# Tuning a minibinder against a SpoU-type methyltransferase

The target comes from a Candidatus Daviesbacteria protein containing a SpoU-type tRNA/rRNA methyltransferase domain.

Target sequence: MKNYAGLTREERIQKAMSLRKDDFCLVLENLAEESNIAAILRTAEAFGVGKVCIIHPLGSKPHINRGAAKGAVQWLNIEFFTSVSLCFHELRTANFELIGALVDPQAKVLWQEDFSGKVAIVVGNEAQGMSEEAQKLVDKNIYLPMLGLTESLNVSVAAAIFLYEVIRQKER

Starting binder, 71 residues: MLTLPEFLEEFGEVIAEYANLPGVRFVGVPSVDDAFDIYESFFAAVMPPDSERSKEARKRLSEIRRRYRRQ

The predicted pose of the binder on its target:
């Protein structure tokens, strides 16, 4: 990465931390597949997401152990929760608007939503989407229109598209 | 002897060290067992396989657990 040329390890860490966006957070609710989590975290790090909140409900058992997890994720602040309400409360206290990835009648297509303020994007379980509690507590929803017969994208692909649009707007 | 909040702070620091992350927090996590469940789930997503780092992290976390006061 050319932004880090000639820097020591400590200097690289400090620079990466300085490039983190404090007005952009990602929330991962109850993702079940470690490969999706790893892919999303890598994308979040690359785009300078300031914080990732991971909600791991009590008693959940994600799929572990493929021997295939490949990337180390660096430069990311991560907070773990077991409670949707606590996570969302902390984000609201920090003035984040909570935007869910869900198709509903009031949802805007991704590119019509304004991401200029402090935003937290909420991404839900691969099979079930956001929990009912999370759906009730988000401020609004966004979606990707599906123009073919496919009903949804892999969660890590969808997250990358959402993150790209947010960064595109914030970097202008 | 560590309280739960003190345990969670040290737990996050060890994970951050071995995962090469600048910061890891466990917020409102209600027990040591829940923190370990999260660690096992998350660690597989972010650590290289084969796993001398994973073994050393577990050793460090077990040492912290031994200093924790039972709830």
């Amino acid at each position: 990465m050319k932004n880090y040329a000639g820097l020591t390890r400590e200097e690289r860490i400090q620079k990466a931390m300085s490039l983190r966006k404090d007005d952009f957070c990602l929330v991962l609710e109850n993702l079940a597949e470690e490969s999706n989590i790893a892919a999303i975290l890598r994308t979040a790090e690359a785009f300078g997401v300031g914080k990732v909140c991971i909600i791991h409900p009590l008693g959940s058992k994600p799929h572990i152990n493929r021997g295939a997890a490949k990337g180390a994720v660096q430069w990311l602040n991560i907070e773990f929760f077991t409670s949707v309400s606590l996570c969302f409360h902390e984000l609201r206290t920090a003035n984040f608007e909570l935007i869910g990835a869900l198709v509903d009648p009031q949802a805007k297509v991704l590119w019509q939503e304004d991401f200029s303020g402090k935003v937290a994007i909420v991404v839900g379980n691969e099979a079930q989407g956001m929990s009912e509690e999370a759906q009730k507590l988000v401020d609004k929803n966004i979606y990707l229109p599906m123009l073919g017969l496919t009903e949804s994208l892999n969660v890590s692909v969808a997250a990358a598209i959402f993150l790209y649009e947010v960064i595109r707007q914030k970097e202008r | 002897m560590l309280t739960l909040p003190e345990f969670l702070e040290e737990f996050g620091e060890v994970i951050a060290e071995y995962a090469n992350l600048p910061g890891v927090r466990f917020v409102g996590v209600p027990s040591v067992d829940d923190a370990f469940d999260i660690y096992e789930s998350f660690f597989a997503a972010v650590m290289p396989p084969d796993s001398e780092r994973s073994k050393e992290a577990r050793k460090r976390l077990s040492e912290i657990r031994r200093r924790y006061r039972r709830q």

The site centres on a target strand, N77 to F81. The binder's strand, residues 23 to 27, pairs with it through backbone hydrogen bonds. The preceding binder loop meets target M17, V73 and W75, while the binder's second helix covers a hydrophobic patch including target L41, I54 and F80.

None of these binders has been made or tested; all structures and binding effects are computed.

## V27→Y/F42→I

Binder V27, on the strand, pairs with target F80 and touches F81 and L86. Binder F42, in the second helix, rests against target L41, I54, I78 and F80. How would tyrosine at 27 and isoleucine at 42 change engagement with the target?

Prediction: They weaken engagement, so the starting design remains the current lead.

Y27 reaches target E79 and E90 and adds a backbone bond to T82. I42 picks up target I37 but loses L41 and I78. The smaller side chain may fill the patch less well, though either mutation could be responsible.

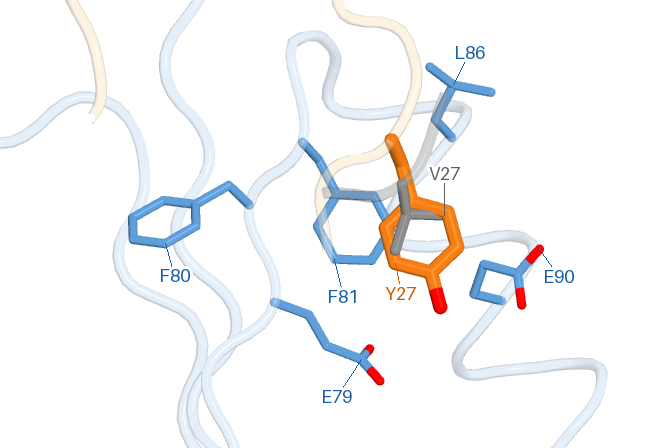
V27→Y beside target E79, F80, F81, L86 and E90, with the old side chain gray, the new one orange and target residues blue. Throughout, dashed lines are the polar contacts of just the one model drawn; some don't hold up in repeat predictions, and the text doesn't count them.

## N20→D/I38→H

Binder loop residue N20 grazes target Q74 and W75, while I38 in the second helix lies against target H56 and F80. Could aspartate at 20 and histidine at 38 give a tighter hold?

Prediction: No, a far looser hold, and both are discarded.

This candidate cannot be placed reliably on the target, so its contacts offer no explanation. A polar histidine may be a poor substitute for isoleucine against target F80.

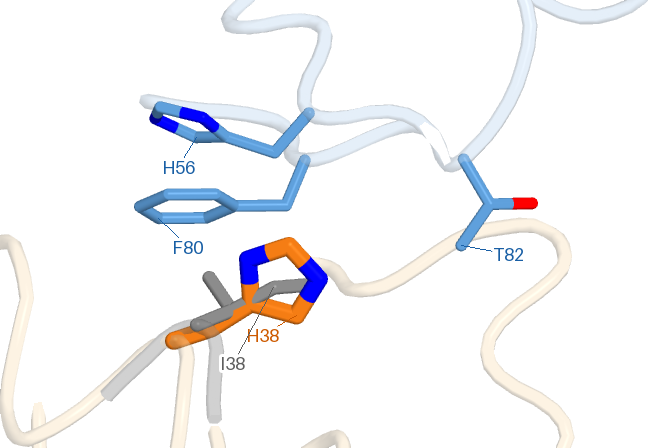
I38→H with target H56, F80 and T82.

## P22→E

Binder P22, in the loop just before the strand, contacts target M17, W75, L76 and N77. Assume glutamate is introduced. Is binding predicted to drop?

Prediction: No, it is predicted to rise, and this candidate becomes the current lead.

E22 still touches target M17 and W75, and forms a salt bridge with target R20 and a backbone hydrogen bond with L76. Binder N20 also gains a backbone bond to target W75. Glutamate offers a negative charge and a backbone NH, both absent from proline, and either may help here.

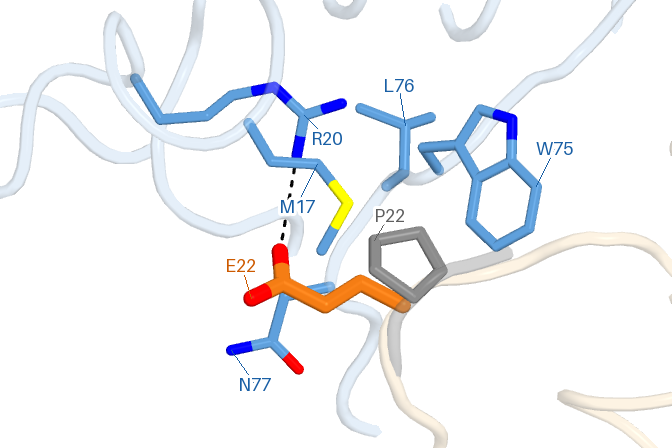
P22→E with target M17, R20, W75, L76 and N77.

## F26→T/G28→Y

Binder strand residue F26 leans on target F80. In the following loop, the backbone of G28 hydrogen-bonds to target T82. How would threonine at 26 and tyrosine at 28 change engagement?

Prediction: They weaken it greatly, and the current lead stands.

No dependable bound arrangement emerges. Threonine removes an aromatic partner for target F80, and tyrosine adds bulk where glycine allows a flexible backbone. Either could plausibly disrupt the fit.

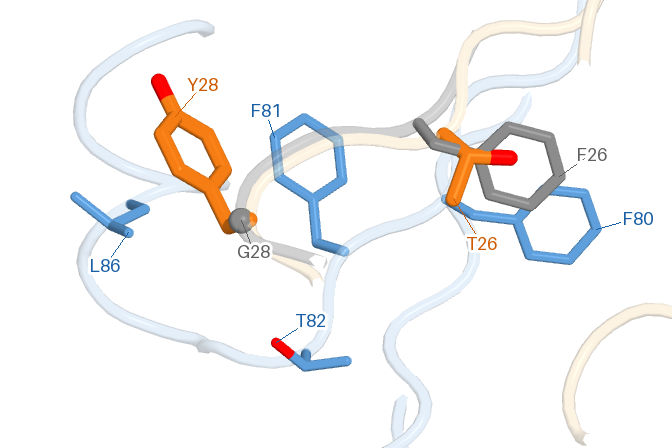
F26→T/G28→Y with target F80, F81, T82 and L86.

## F26→M/P30→L

Binder F26 contacts target F80, and loop residue P30 sits against target L58. Could methionine at 26 and leucine at 30 tighten the hold?

Prediction: No, the hold loosens, so neither is kept.

M26 only brushes target F80, and L30 has no lasting contact. Binder V24 also loses target F80, and binder I38 loses target H56. Both replacements are hydrophobic, which suggests that shape or rigidity matters at one or both positions.

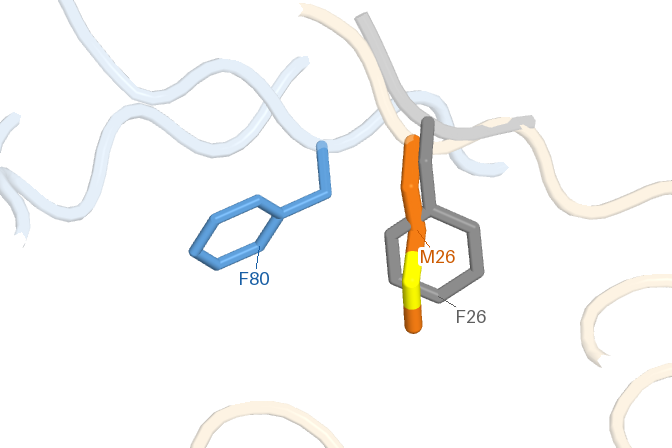
F26→M with target F80.

## G23→S/V46→F

Binder G23 begins the strand, making backbone bonds to target L76 and I78. Binder V46, in the second helix, touches target V73. With serine at 23 and phenylalanine at 46, is binding predicted to drop?

Prediction: No, it is predicted to rise. Both mutations join E22 in the current lead.

S23 keeps the backbone pairing and adds a hydrogen bond to target N77, as does binder E22. F46 contacts target L41 in place of V73. The extra polar bonds may secure the start of the strand, but this candidate alone cannot divide the credit.

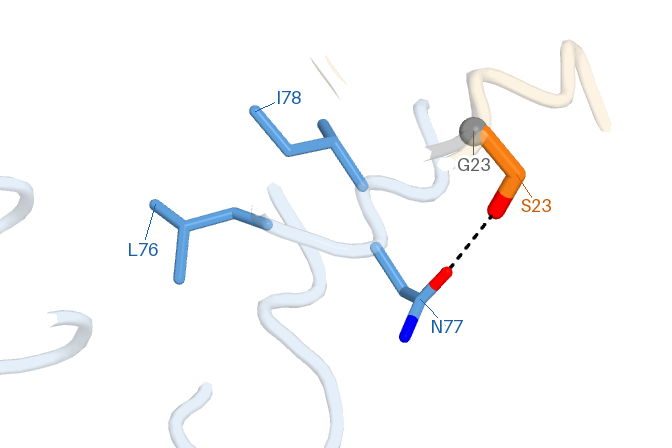
G23→S with target L76, N77 and I78.

## P30→F/A44→S

Binder P30 now touches target L58 and T82, while A44 in the second helix meets target N65. How would phenylalanine at 30 and serine at 44 change engagement?

Prediction: They weaken engagement and are set aside.

Neither new residue holds a steady contact. As in the candidate carrying L30, binder V24 and I38 lose target F80 and H56, respectively. Proline may help shape this loop, although both of its replacements come with a second mutation.

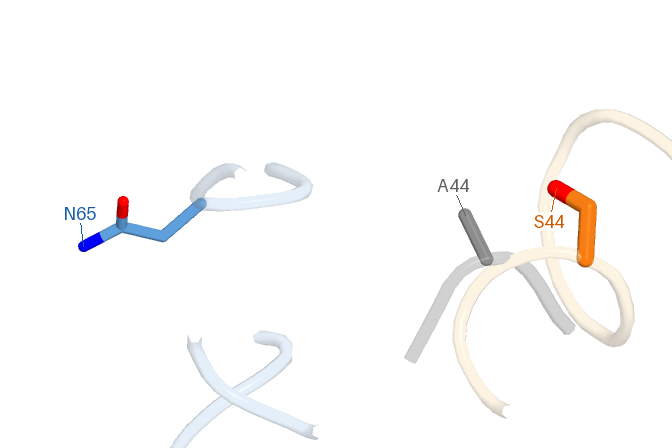
A44→S with target N65.

## F26→Q/A44→I

Binder F26 lies against target F80, and binder A44 against target N65. Could glutamine at 26 and isoleucine at 44 give a tighter hold?

Prediction: No, a much looser one. The current lead is unchanged.

Q26 scarcely reaches target F80, and I44 finds no stable partner. Threonine, methionine and glutamine at 26 all appear in poorer candidates. That points to a need for the aromatic ring, without isolating its effect.

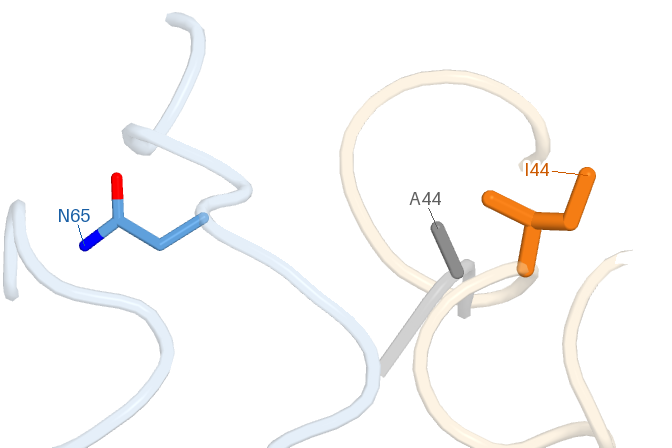
A44→I with target N65.

## F46→V

Binder F46 rests on target L41. Assume it returns to valine while S23 stays. Is binding predicted to drop?

Prediction: No, it is predicted to stay about level, and the current lead keeps F46.

V46 regains target V73, which binder L21 also touches, and binder A45 meets target I37. Either hydrophobic side chain seems to serve at 46, so the earlier paired gain probably comes from G23→S.

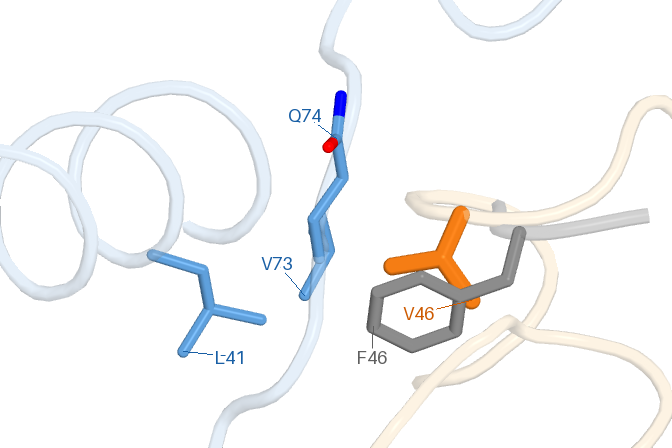
F46→V with target L41, V73 and Q74.

## D34→V

Binder D34, in the second helix, contacts target L58. How would valine change engagement?

Prediction: It leaves engagement essentially unchanged and is not carried forward.

V34 touches the same leucine. A hydrophobic side chain might seem the better match, but it finds no additional partner, and the aspartate's charge appears to matter little.

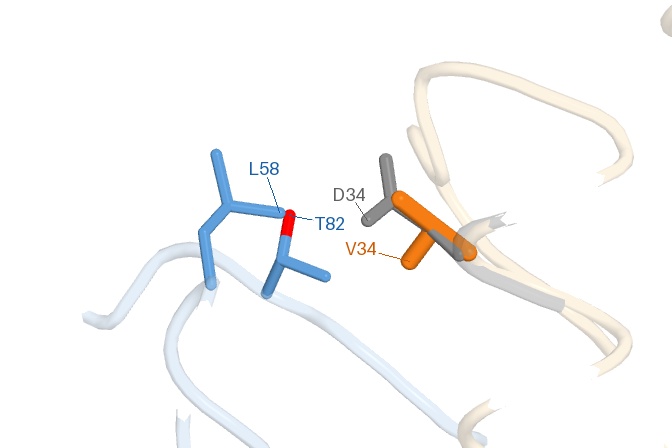
D34→V with target L58 and T82.

## V29→H

Binder V29, in the loop after the strand, nestles against target T82. Could histidine give the binder a tighter hold?

Prediction: No, a far looser hold, so valine stays.

H29 makes no persistent contact. A salt bridge appears between binder R25 and target E90, but does not rescue the candidate. Compact, branched valine probably fits where a larger polar ring cannot, though the lost contact alone hardly explains so large an effect.

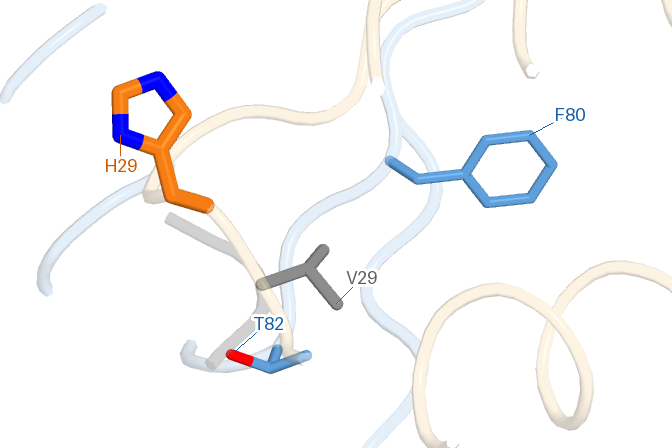
V29→H with target F80 and T82.

## F43→L

Binder F43 sits in the second helix without a consistent target contact. If leucine replaces it, is binding predicted to drop?

Prediction: No, it is predicted to stay roughly level. The current lead retains F43.

L43 likewise has no regular partner on the target. Exchanging one hydrophobic residue for another here probably leaves the binding surface intact.

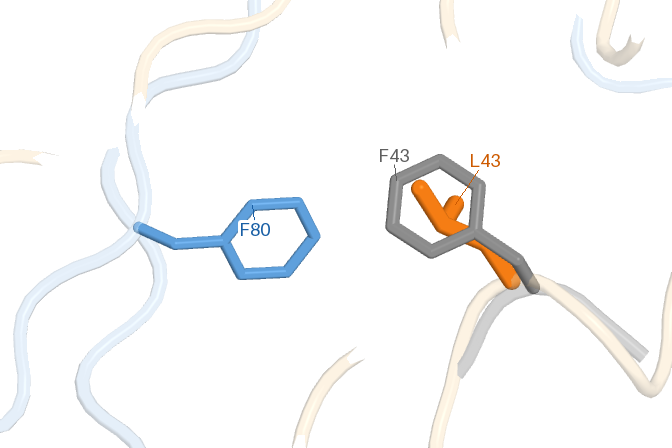
F43→L with target F80.

## A19→M

Binder A19, in the first helix, makes no sustained contact with the target. How would the longer methionine change engagement?

Prediction: It weakens engagement, and alanine stays.

M19 just skims target V73. Some contacts appear elsewhere, but binder V24, V27 and F42 lose their respective contacts with target F80, E79 and H56. The added bulk may shift the binder's seating while offering little in return.

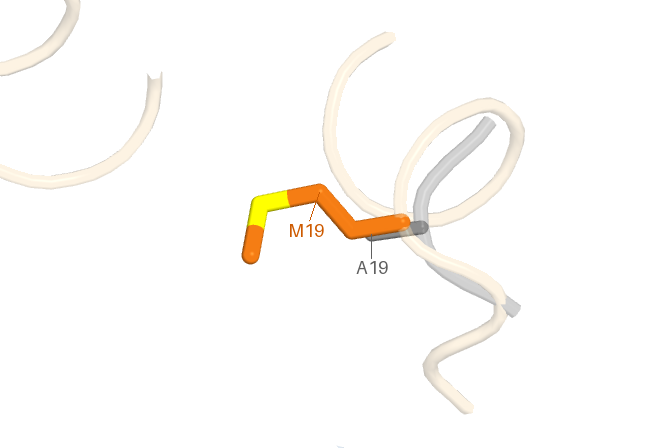
A19→M, with no target residue close enough to be drawn.

## F46→V/P48→D

Binder F46 touches target L41, while P48, in the loop after the second helix, has no steady partner. Could valine at 46 and aspartate at 48 tighten the hold?

Prediction: Yes, a tighter hold. This candidate becomes the current lead.

Binder V46 and L21 meet target V73, and binder F42 trades target I37 and H56 for L41 and I78. Since F46→V alone is about neutral, P48→D likely supplies the gain. D48 only grazes target A69, so its effect may be indirect, perhaps letting the helix settle differently once the proline is gone.

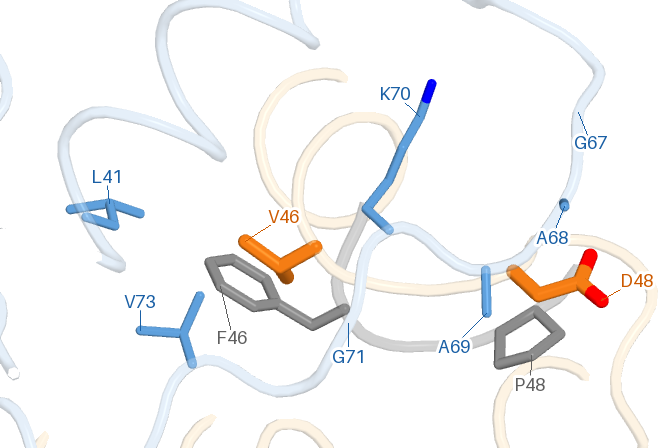
F46→V/P48→D with target residues including L41, A69, K70 and V73.

## E22→P

Binder E22 forms a salt bridge with target R20, hydrogen-bonds to L76 and N77, and touches M17 and W75. Assume the original proline is restored. Is binding predicted to drop?

Prediction: Yes, it is predicted to drop sharply, so E22 stays.

P22 touches target W75 and L76 but makes none of those polar bonds. Binder S23 also loses its hydrogen bonds to target L76 and N77, suggesting that positions 22 and 23 work together.

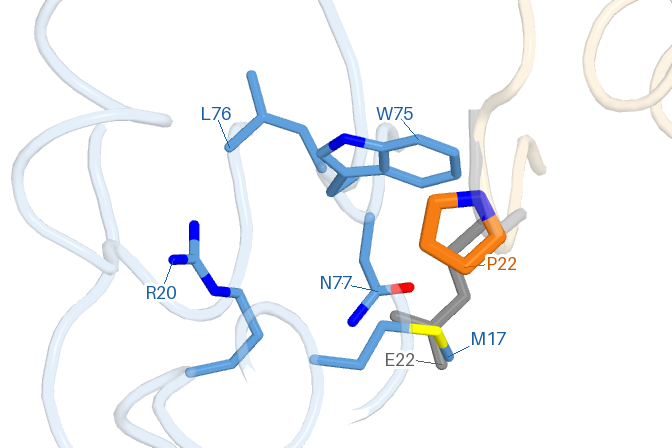
E22→P with target M17, R20, W75, L76 and N77.

## L21→M/E22→R

Binder loop residue L21 lies against target V73, L76 and I78, and its neighbor E22 bonds with target R20, L76 and N77. How would methionine at 21 and arginine at 22 change engagement?

Prediction: They weaken it, and the current lead stands.

M21 keeps leucine's contacts and adds target Q74. R22 preserves the backbone bond to target L76 but loses the salt bridge and the hydrogen bond to N77. A positive charge near target R20 is the likelier cause, though methionine's share is unknown.

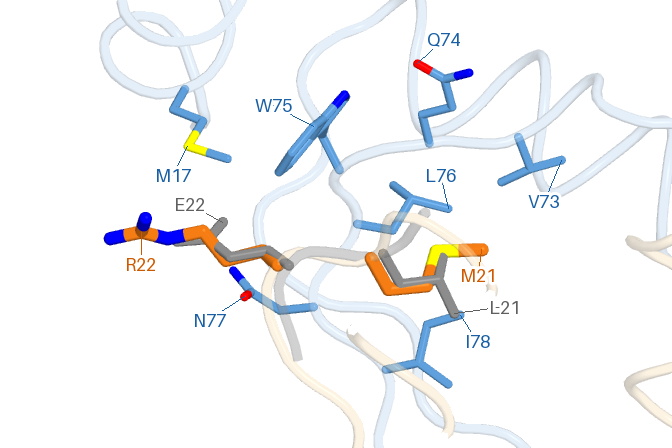
L21→M/E22→R with target M17, V73, Q74, W75, L76, N77 and I78.

## L21→Y/F26→R

Binder L21 contacts the hydrophobic target residues V73, L76 and I78, and binder F26 meets target F80. Could tyrosine at 21 and arginine at 26 give a tighter hold?

Prediction: No, a far looser hold, and neither is adopted.

The binder's placement is too uncertain to read contacts from. Tyrosine may crowd the leucine's site, while arginine puts a charge where an aromatic ring seems preferred.

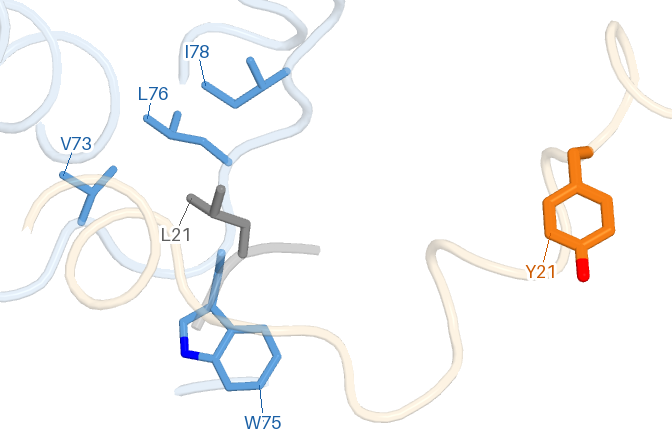
L21→Y laid onto the earlier design's pose, with target V73, W75, L76 and I78.

## The resulting design

The best design carries P22→E/G23→S/P48→D, with position 46 back at valine. Its predicted binding is far better than the starting design's, and its interface is modelled with confidence.

Final sequence: MLTLPEFLEEFGEVIAEYANLESVRFVGVPSVDDAFDIYESFFAAVMDPDSERSKEARKRLSEIRRRYRRQ

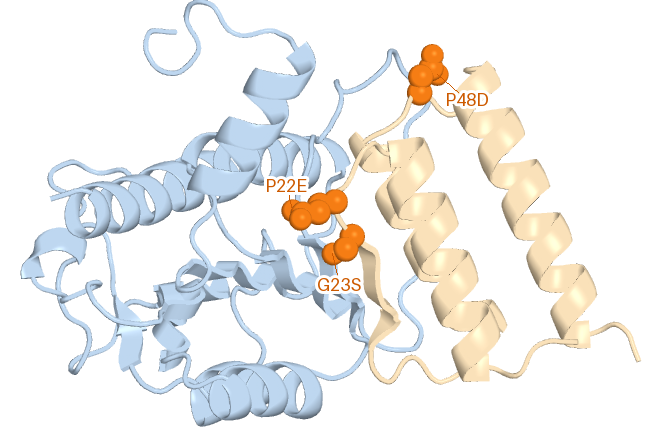
The final complex, with the target pale blue, the binder pale orange and side chains that differ from the start as orange spheres.

## What this target wants

The predictions favor a binder whose loop and strand make backbone hydrogen bonds along target W75 to F80. Glutamate at binder position 22 complements target R20, and a small polar serine at 23 joins it in bonding to target N77.

Around that pairing, the favored design keeps hydrophobic side chains: L21 against target V73, L76 and I78; V24, aromatic F26 and I38 around target F80; and F42 over target L41 and I54. Compact V27, V29 and P30 cover target F81, T82 and L58. Of these binder residues, only V29 is changed alone, so the case for the others is less direct. Aspartate is favored over proline at 48, while positions 34, 43 and 46 tolerate the hydrophobic replacements tried.

The predictions argue against proline at 22, histidine at 29 and methionine at 19, and, less certainly, against a positive charge at 22 or losing the aromatic ring at 26.